# Substitutions in a nanobody against a nuclear transport factor 2 family protein

The target is a nuclear transport factor 2 family protein from unclassified Colwellia.

Target sequence: MAIYTPNAHVMSGDKKITSDNLAIKKYWTPNKESQWQLISYTVISEELIIEGNMASDIGYYTGDSQYQEGRKREFNGAYVIVWRKIDGVWLIHLDMWNSSK

Starting nanobody (numbered sequentially, not by an antibody scheme): QVQLQESGGGLVQAGGSLRLSCAASGNIFSNERMGWYRQAPGKEREFVAAILPKGATLYADSVKGRFTISRDNAKNTVYLQMNSLKPEDTAVYYCASLNSGYWGQGTQVTVSS

The two are predicted to dock like this:
């Protein structure tokens, strides 16, 4: 995707690091939660540091998803996002979260 | 369902200004990372600007000082103020909710010399 560096890392908190661009795109493809739809998403940033060509954003997220207009599921966790500026544009290099469930 | 809808594009002469808006409908995204990207004909989509939690901003070098990203969380709306426009700014501009994976349909900006 246009928002990630060529060699970005995604870590979902299951002790697995996904670094292949096609795998990262596939990881965010809607079909892996096709029965569940996102209805709200809130971010509370704890720390944001921007230094030269890098930015570090650490915080918490919470949201709600819904199964076919029926049951709702709350989800939350903590995140770390590292940005790099490469050739004059900012791209996400590291995208990690740790779900509390 | 979350939908993002851009508006405010159009034709403008070099040196002019435009203000793009990106309204989120359906669900409410509070304080999420939002971004603007653009795609010129025959080119890949490229980063323009992002607004991060607490209002921090990131800009591509090519637009820094000329473009300003901002948001109004009460209206679920993100803005891109584009000043001192150049012909090389001509592109379709897309709004994105970063890491939630939602994109708008795009709005055309054309800067004539």
């Amino acid at each position: 995707m246009a928002i990630y560096t060529p060699n970005a890392h995604v870590m979902s908190g299951d002790k697995k690091i996904t670094s292949d661009n096609l795998a990262i795109k596939k990881y965010w493809t809607p079909n892996k939660e096709s029965q569940w739809q996102l209805i709200s998403y809130t971010v509370i940033s704890e720390e944001l540091i921007i230094e030269g060509n890098m930015a570090s954003d650490i915080g918490y997220y919470t949201g709600d998803s819904q199964y076919q207009e029926g049951r709702k599921r709350e989800f939350n966790g903590a995140y770390v996002i590292v940005w790099r500026k490469i050739d004059g544009v900012w791209l996400i290099h590291l995208d990690m979260w740790n779900s509390s469930k | 369902q979350v939908q993002l809808q851009e508006s405010g594009g159009g034709l403008v002469q070099a040196g002019g200004s435009l203000r793009l808006s990106c309204a989120a409908s359906g669900n409410i995204f509070s304080n999420e990372r939002m971004g603007w990207y653009r795609q010129a004909p025959g080119k890949e989509r490229e980063f323009v600007a992002a607004i991060l939690p607490k209002g921090a901003t990131l800009y591509a070098d090519s637009v820094k000082g000329r473009f300003t990203i901002s948001r109004d969380n009460a209206k679920n709306t993100v803005y891109l103020q584009m000043n001192s426009l150049k012909p090389e700014d001509t592109a379709v501009y897309y709004c994105a909710s970063l890491n939630s994976g939602y994109w708008g349909q795009g709005t055309q900006v054309t800067v004539s010399s």

All structures and binding outcomes described here are computational predictions, and none has been measured.

1. T57H, in CDR2, sends computed binding sharply down from the starting design, which serves as the template. Binder T57 only grazes target I50, and the histidine variant cannot be placed reliably on the target. So slight a contact does not explain so large a loss, and the template keeps threonine.

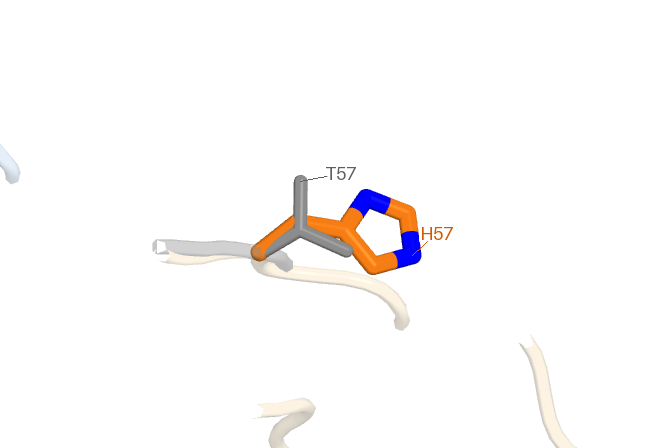
T57H overlaid on the template's pose, with the old side chain gray and the new one orange; target residues, blue in close-ups, are too distant to be drawn here. The close-ups each come from a single predicted structure, whose polar contacts are dashed; the text counts only contacts that most of the models share.

2. With S30T + S100D, computed binding goes far down. In CDR1, binder S30 rests against target T42 and forms a backbone hydrogen bond with target V43, while S100 in CDR3 lightly brushes target L38. The variant has no dependable pose, so the effect of a branched side chain at 30 or a negative charge at 100 cannot be traced. Neither can be blamed alone, and both are dropped.

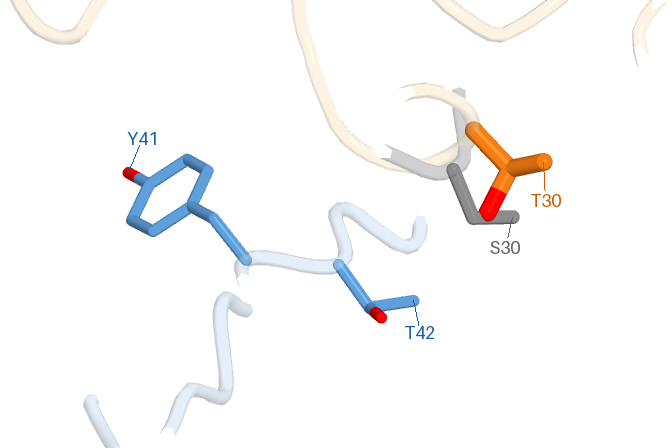
S30T overlaid on the template's pose, beside target Y41 and T42.

3. I28F takes computed binding steeply down. This CDR1 isoleucine lies just within reach of the target strand at I39, S40 and Y41. A rigid aromatic ring may fit poorly along that strand, although the variant's placement is too uncertain to show it. I28 is retained.

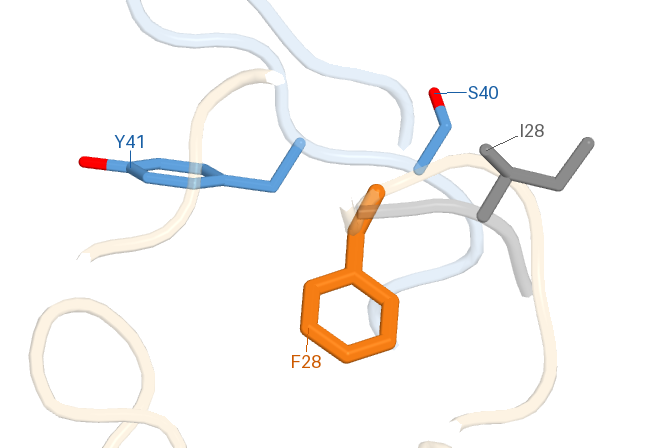
I28F overlaid on the template's pose, with target S40 and Y41.

4. After L98N, computed binding goes down. The CDR3 leucine makes nonpolar contact with target I3 and W83, whereas no trustworthy pose emerges for asparagine. A polar amide would plausibly lose its water there without finding good hydrogen-bond partners. The template keeps L98.

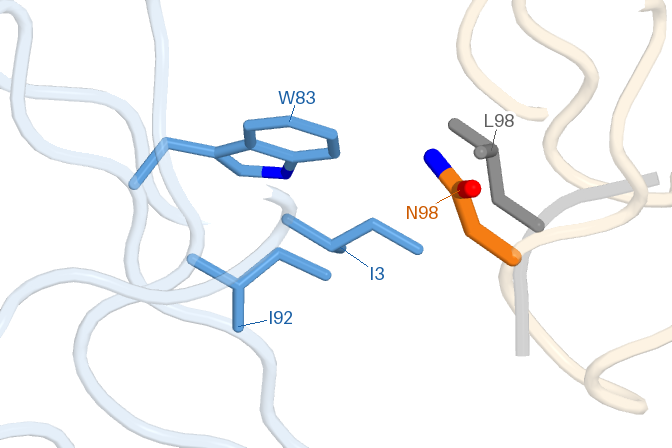
L98N with target I3, W83 and I92.

5. L52E drives computed binding far down. Binder L52, in CDR2, sits on a hydrophobic patch formed by target L48 and W83. The glutamate variant cannot be positioned with confidence, but the cost of burying a carboxylate against these side chains is a likely cause. Leucine stays.

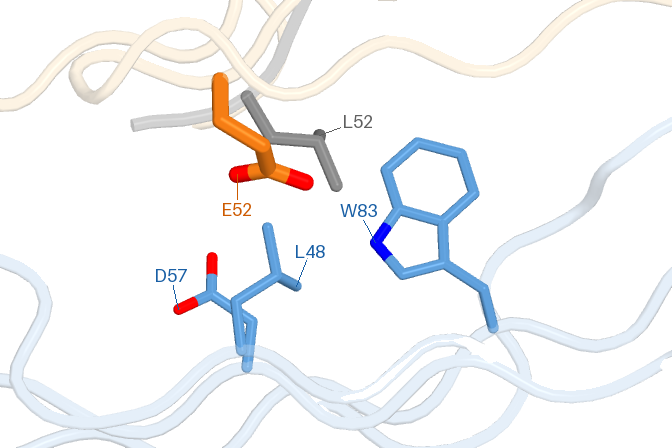
L52E overlaid on the template's pose, near target L48, D57 and W83.

6. For S30L, computed binding goes down sharply. The template's serine touches target T42 and pairs through its backbone with target V43; the leucine variant's contacts are uncertain. A purely nonpolar side chain may be a poor neighbor for the threonine hydroxyl and the nearby backbone groups. The substitution is discarded.

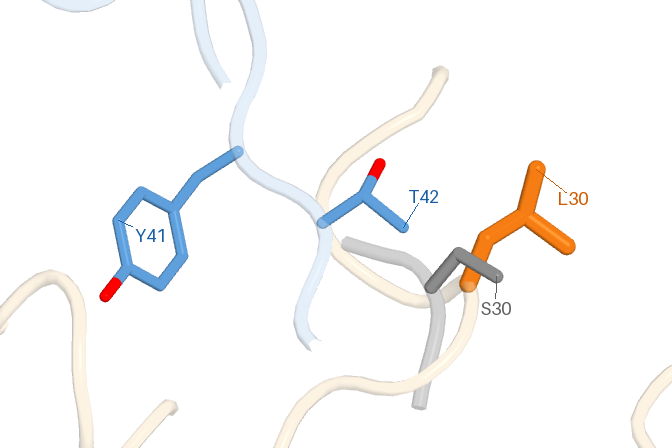
S30L beside target Y41 and T42.

7. With E32A, computed binding goes up. The CDR1 glutamate lies against target Y41 and V43, which alanine scarcely reaches. Because the design improves with less contact at this position, the likely benefit is the removal of a charge from a largely nonpolar surface. E32A enters the template.

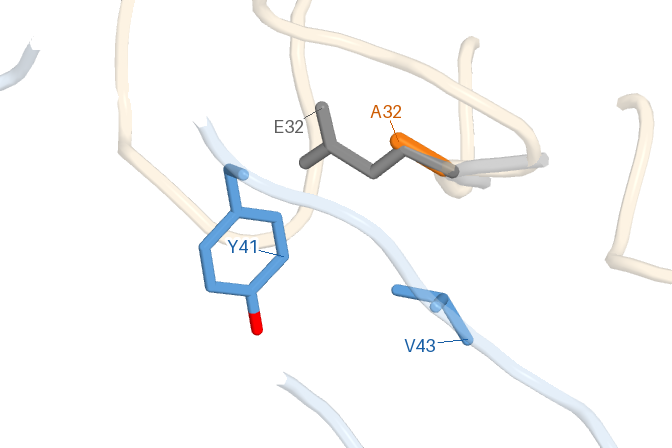
E32A with target Y41 and V43.

8. L52V brings computed binding down relative to the E32A template. Valine still meets target L48 and W83, but binder S30 loses its backbone hydrogen bonds to target Y41 and V43 and its contact with target T42. The shorter side chain may shift how the nanobody sits, disturbing CDR1 through a change in CDR2. L52 is kept.

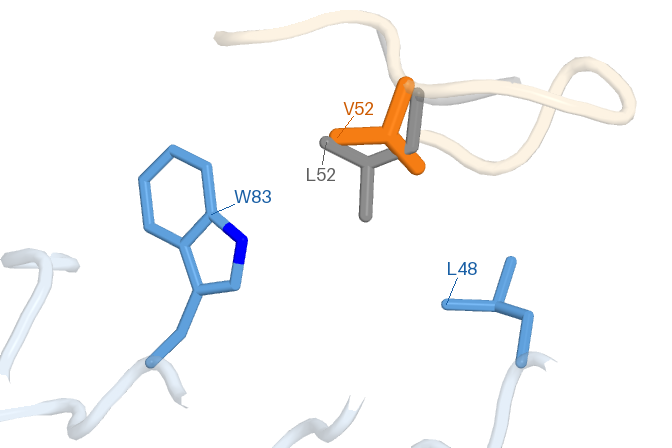
L52V against target L48 and W83.

9. G101P, in CDR3, sends computed binding far down. Glycine only skims target W28 and P30, whereas proline settles against that tryptophan, and binder K54 gains a hydrogen bond to the backbone of target S45. These added contacts do not account for the loss. The loop may need a backbone conformation that glycine allows and proline forbids, and the template retains G101.

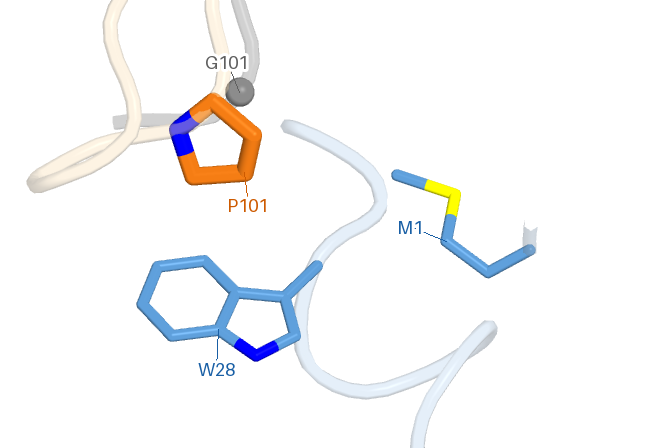
G101P with target M1 and W28.

10. L52F leaves computed binding about level. Phenylalanine preserves the contacts with target L48 and W83 and also reaches target D57. Binder Q1 now touches target Q37, and hydrogen bonds form from binder K54 to the target S45 backbone and from binder N99 to target D95. As with valine, however, binder S30 loses its hold on target Y41, T42 and V43. The gains and losses appear to cancel, and the template is unchanged.

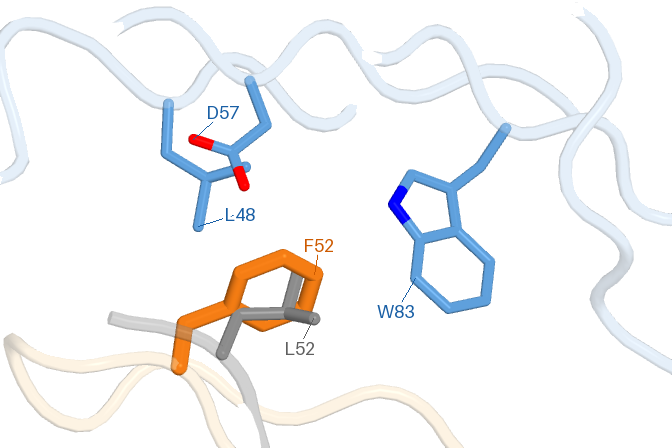
L52F with target L48, D57 and W83.

11. Following K54T, computed binding goes steeply down. This CDR2 lysine leans on target S45, and the threonine variant yields no reliable pose. A short, branched residue might fail to reach the serine or might distort the loop, but the modest original contact does not explain the size of the drop. K54 remains.

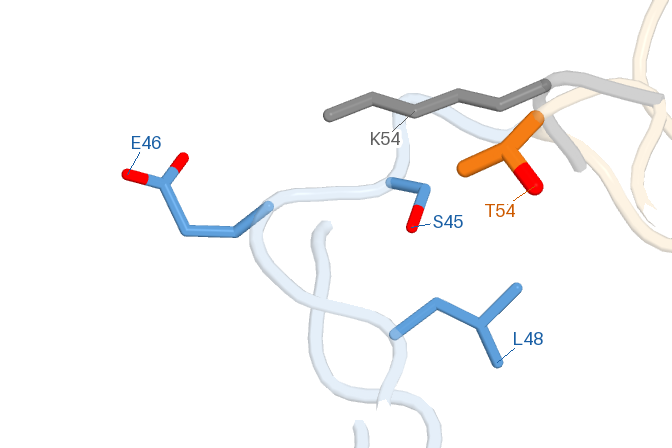
K54T near target S45, E46 and L48.

12. With R33H, computed binding is essentially unchanged. In the template, this CDR1 arginine forms a salt bridge with target D57 and lies against target I81. Histidine hydrogen-bonds to the same aspartate and contacts target Y79 and I81, while binder F29 gains contact with target Y41. A polar ring thus seems able to stand in for the charged side chain, but it offers no advantage and is not adopted.

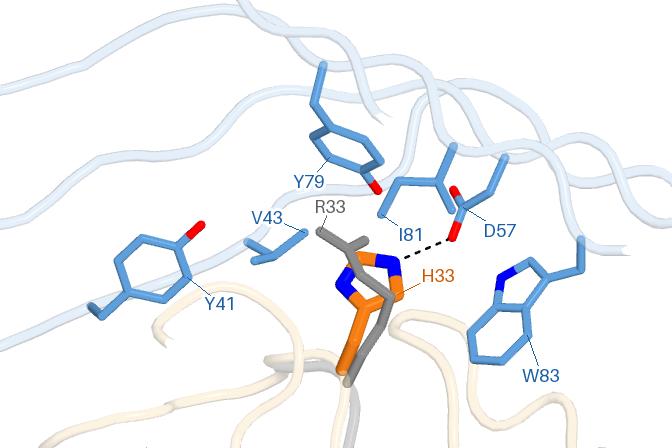
R33H among target residues including D57, Y79 and I81.

13. S30H + Y59L moves computed binding up. Binder H30 keeps the backbone pairing with target Y41 and V43 and adds a hydrogen bond to target T42, which the leucine side chain of step 6 could not offer. Nearby, binder I28 gains contact with target L38, and binder F29 with target Y41. In CDR2, L59 holds the same backbone hydrogen bond to target W90 as tyrosine does. The new contacts cluster in CDR1, but neither substitution is tested alone, so the credit cannot be divided. Both join E32A in the template.

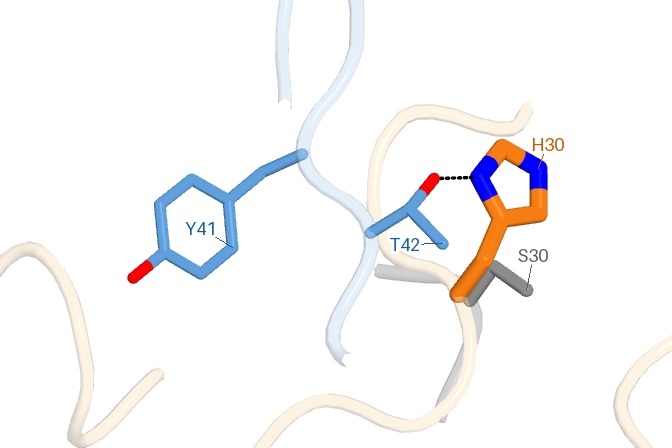
S30H beside target Y41 and T42.

14. With S100L, computed binding goes up. The CDR3 serine is only marginally in contact with target W28 and P30, whereas leucine lies against target Y41. Binder A32 also closes on that tyrosine, and binder R33 gains contact and a hydrogen bond with target Y79. Binder F29, L98 and N99 lose contact with target L38, I3 and Y41, respectively. Covering the target Y41 ring with a hydrophobic side chain probably outweighs these losses, and S100L is carried forward.

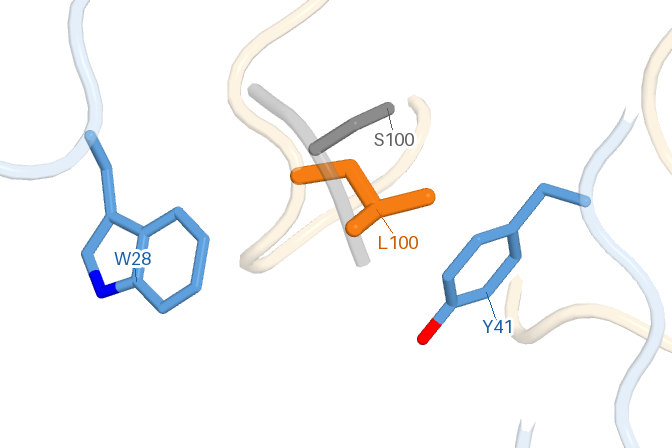
S100L with target W28 and Y41.

15. R33P takes computed binding down. Proline gives up the salt bridge to target D57, the hydrogen bond to target Y79 and the packing against target Y79 and I81, leaving only a faint contact with target V43. Binder N99 also loses its hydrogen bond to target D95. New contacts of binder P53 with target S45 and binder N99 with target Y41 evidently do not compensate. Together with step 12, this suggests that position 33 needs a hydrogen-bond donor able to reach the target's D57. Arginine is kept.

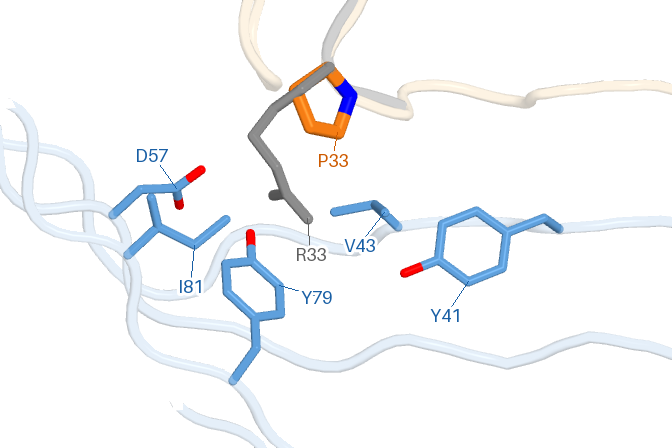
R33P with target residues including V43, D57, Y79 and I81.

16. After F29K, computed binding goes down. The CDR1 phenylalanine rests on target Y41, while lysine instead makes backbone hydrogen bonds with target I39 and Y41. The pairing around it rearranges: binder I28 and H30 lose their backbone bonds to target Y41, binder N31 gains such a bond, and I28 leaves target S40. The altered pairing, without the aromatic contact, appears to be a poorer fit to this strand. F29 stays in the template.

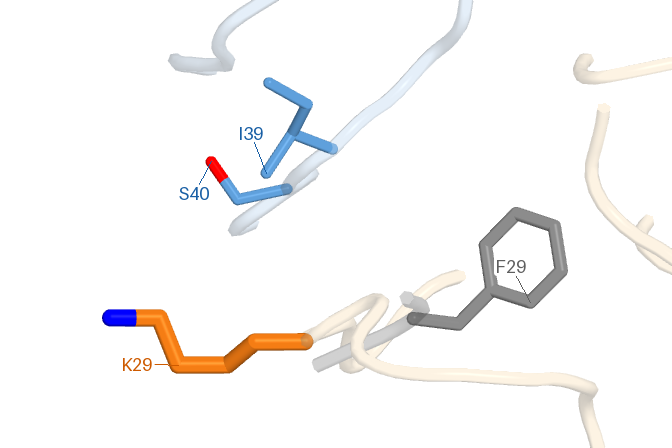
F29K with target I39 and S40, the template overlaid on the variant's pose.

17. A32V holds computed binding about steady. Valine contacts target Y41 as alanine does, and binder I28 loses its contact with target S40. Position 32 seems to accept either small nonpolar residue, consistent with the gain in step 7 coming from the removal of glutamate. Alanine is retained.

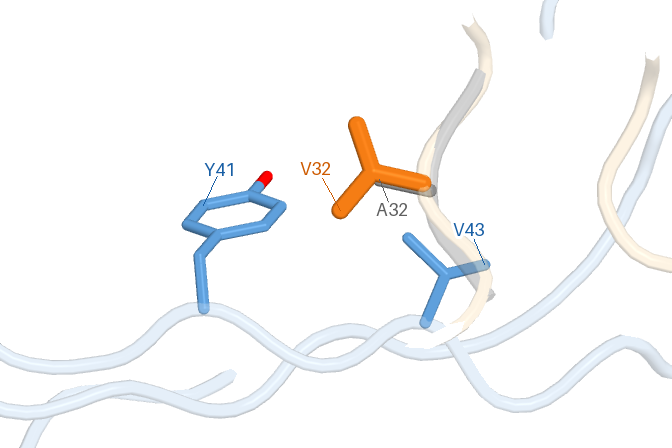
A32V beside target Y41 and V43.

18. With N31Y, computed binding goes down. The CDR1 asparagine hydrogen-bonds to the backbone of target V43, which tyrosine merely grazes. Binder R33 also loses its hydrogen bond and packing with target Y79, and binder P53 trades contact with target D57 for target S45. The compact amide probably anchors the loop in a way that the bulky ring cannot. N31 is kept.

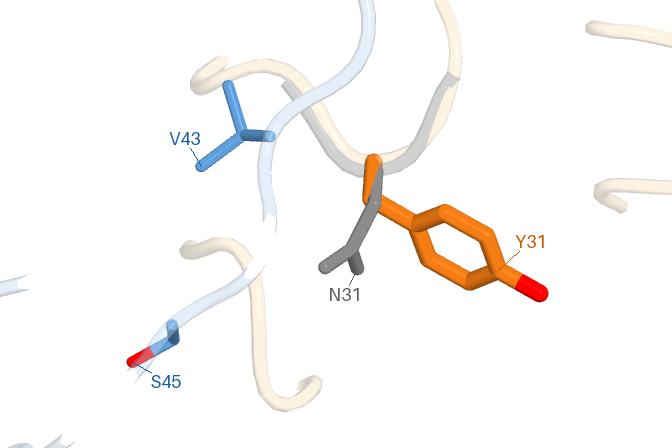
N31Y with target V43 and S45.

The best design is the template reached in step 14, carrying S30H + E32A + Y59L + S100L. Its computed binding is far above that of the starting nanobody, and its interface is predicted with confidence.

Final sequence: QVQLQESGGGLVQAGGSLRLSCAASGNIFHNARMGWYRQAPGKEREFVAAILPKGATLLADSVKGRFTISRDNAKNTVYLQMNSLKPEDTAVYYCASLNLGYWGQGTQVTVSS

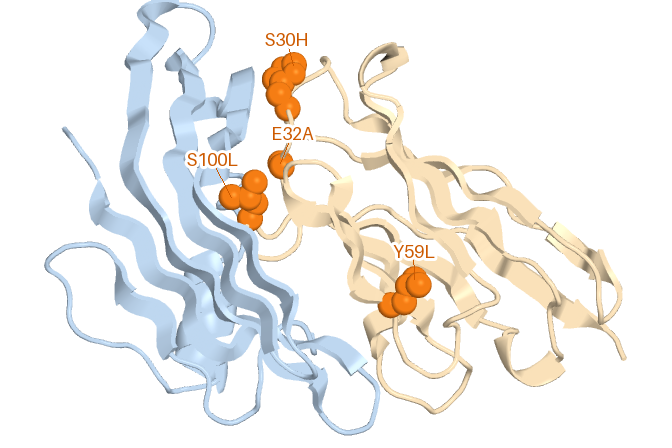
The whole final complex, with the target pale blue, the binder pale orange and the side chains that differ from the start shown as orange spheres.

The predictions favor a binder whose CDR1 runs along the target strand from L38 to V43, with backbone hydrogen bonds from binder positions 28 and 30. The preferred side chains in this loop are isoleucine at 28, an aromatic ring at 29 and asparagine at 31. Histidine is favored at 30, although it is tested only together with leucine at 59. Target Y41 is best surrounded by nonpolar groups: binder F29, a small residue at 32 and leucine at 100. Binder position 33 calls for a hydrogen-bond donor, arginine or histidine, facing target D57.

Around target L48 and W83, the models prefer sizeable hydrophobic residues, with leucine or phenylalanine at binder position 52 and leucine at 98. They also favor keeping binder K54, T57 and G101, for reasons the contacts leave unclear. Binder F47 and L58 against target W90, and the salt bridge from binder D61 to target K85, appear in both the starting and final designs but are not varied.

Predicted binding suffers with glutamate at binder position 32 or 52, a polar or charged replacement at 29 or 98, leucine at 30, and a shorter branched residue at 52 or 54. The predictions also argue against proline at 33 or 101 and against the bulky rings tried at 28, 31 and 57.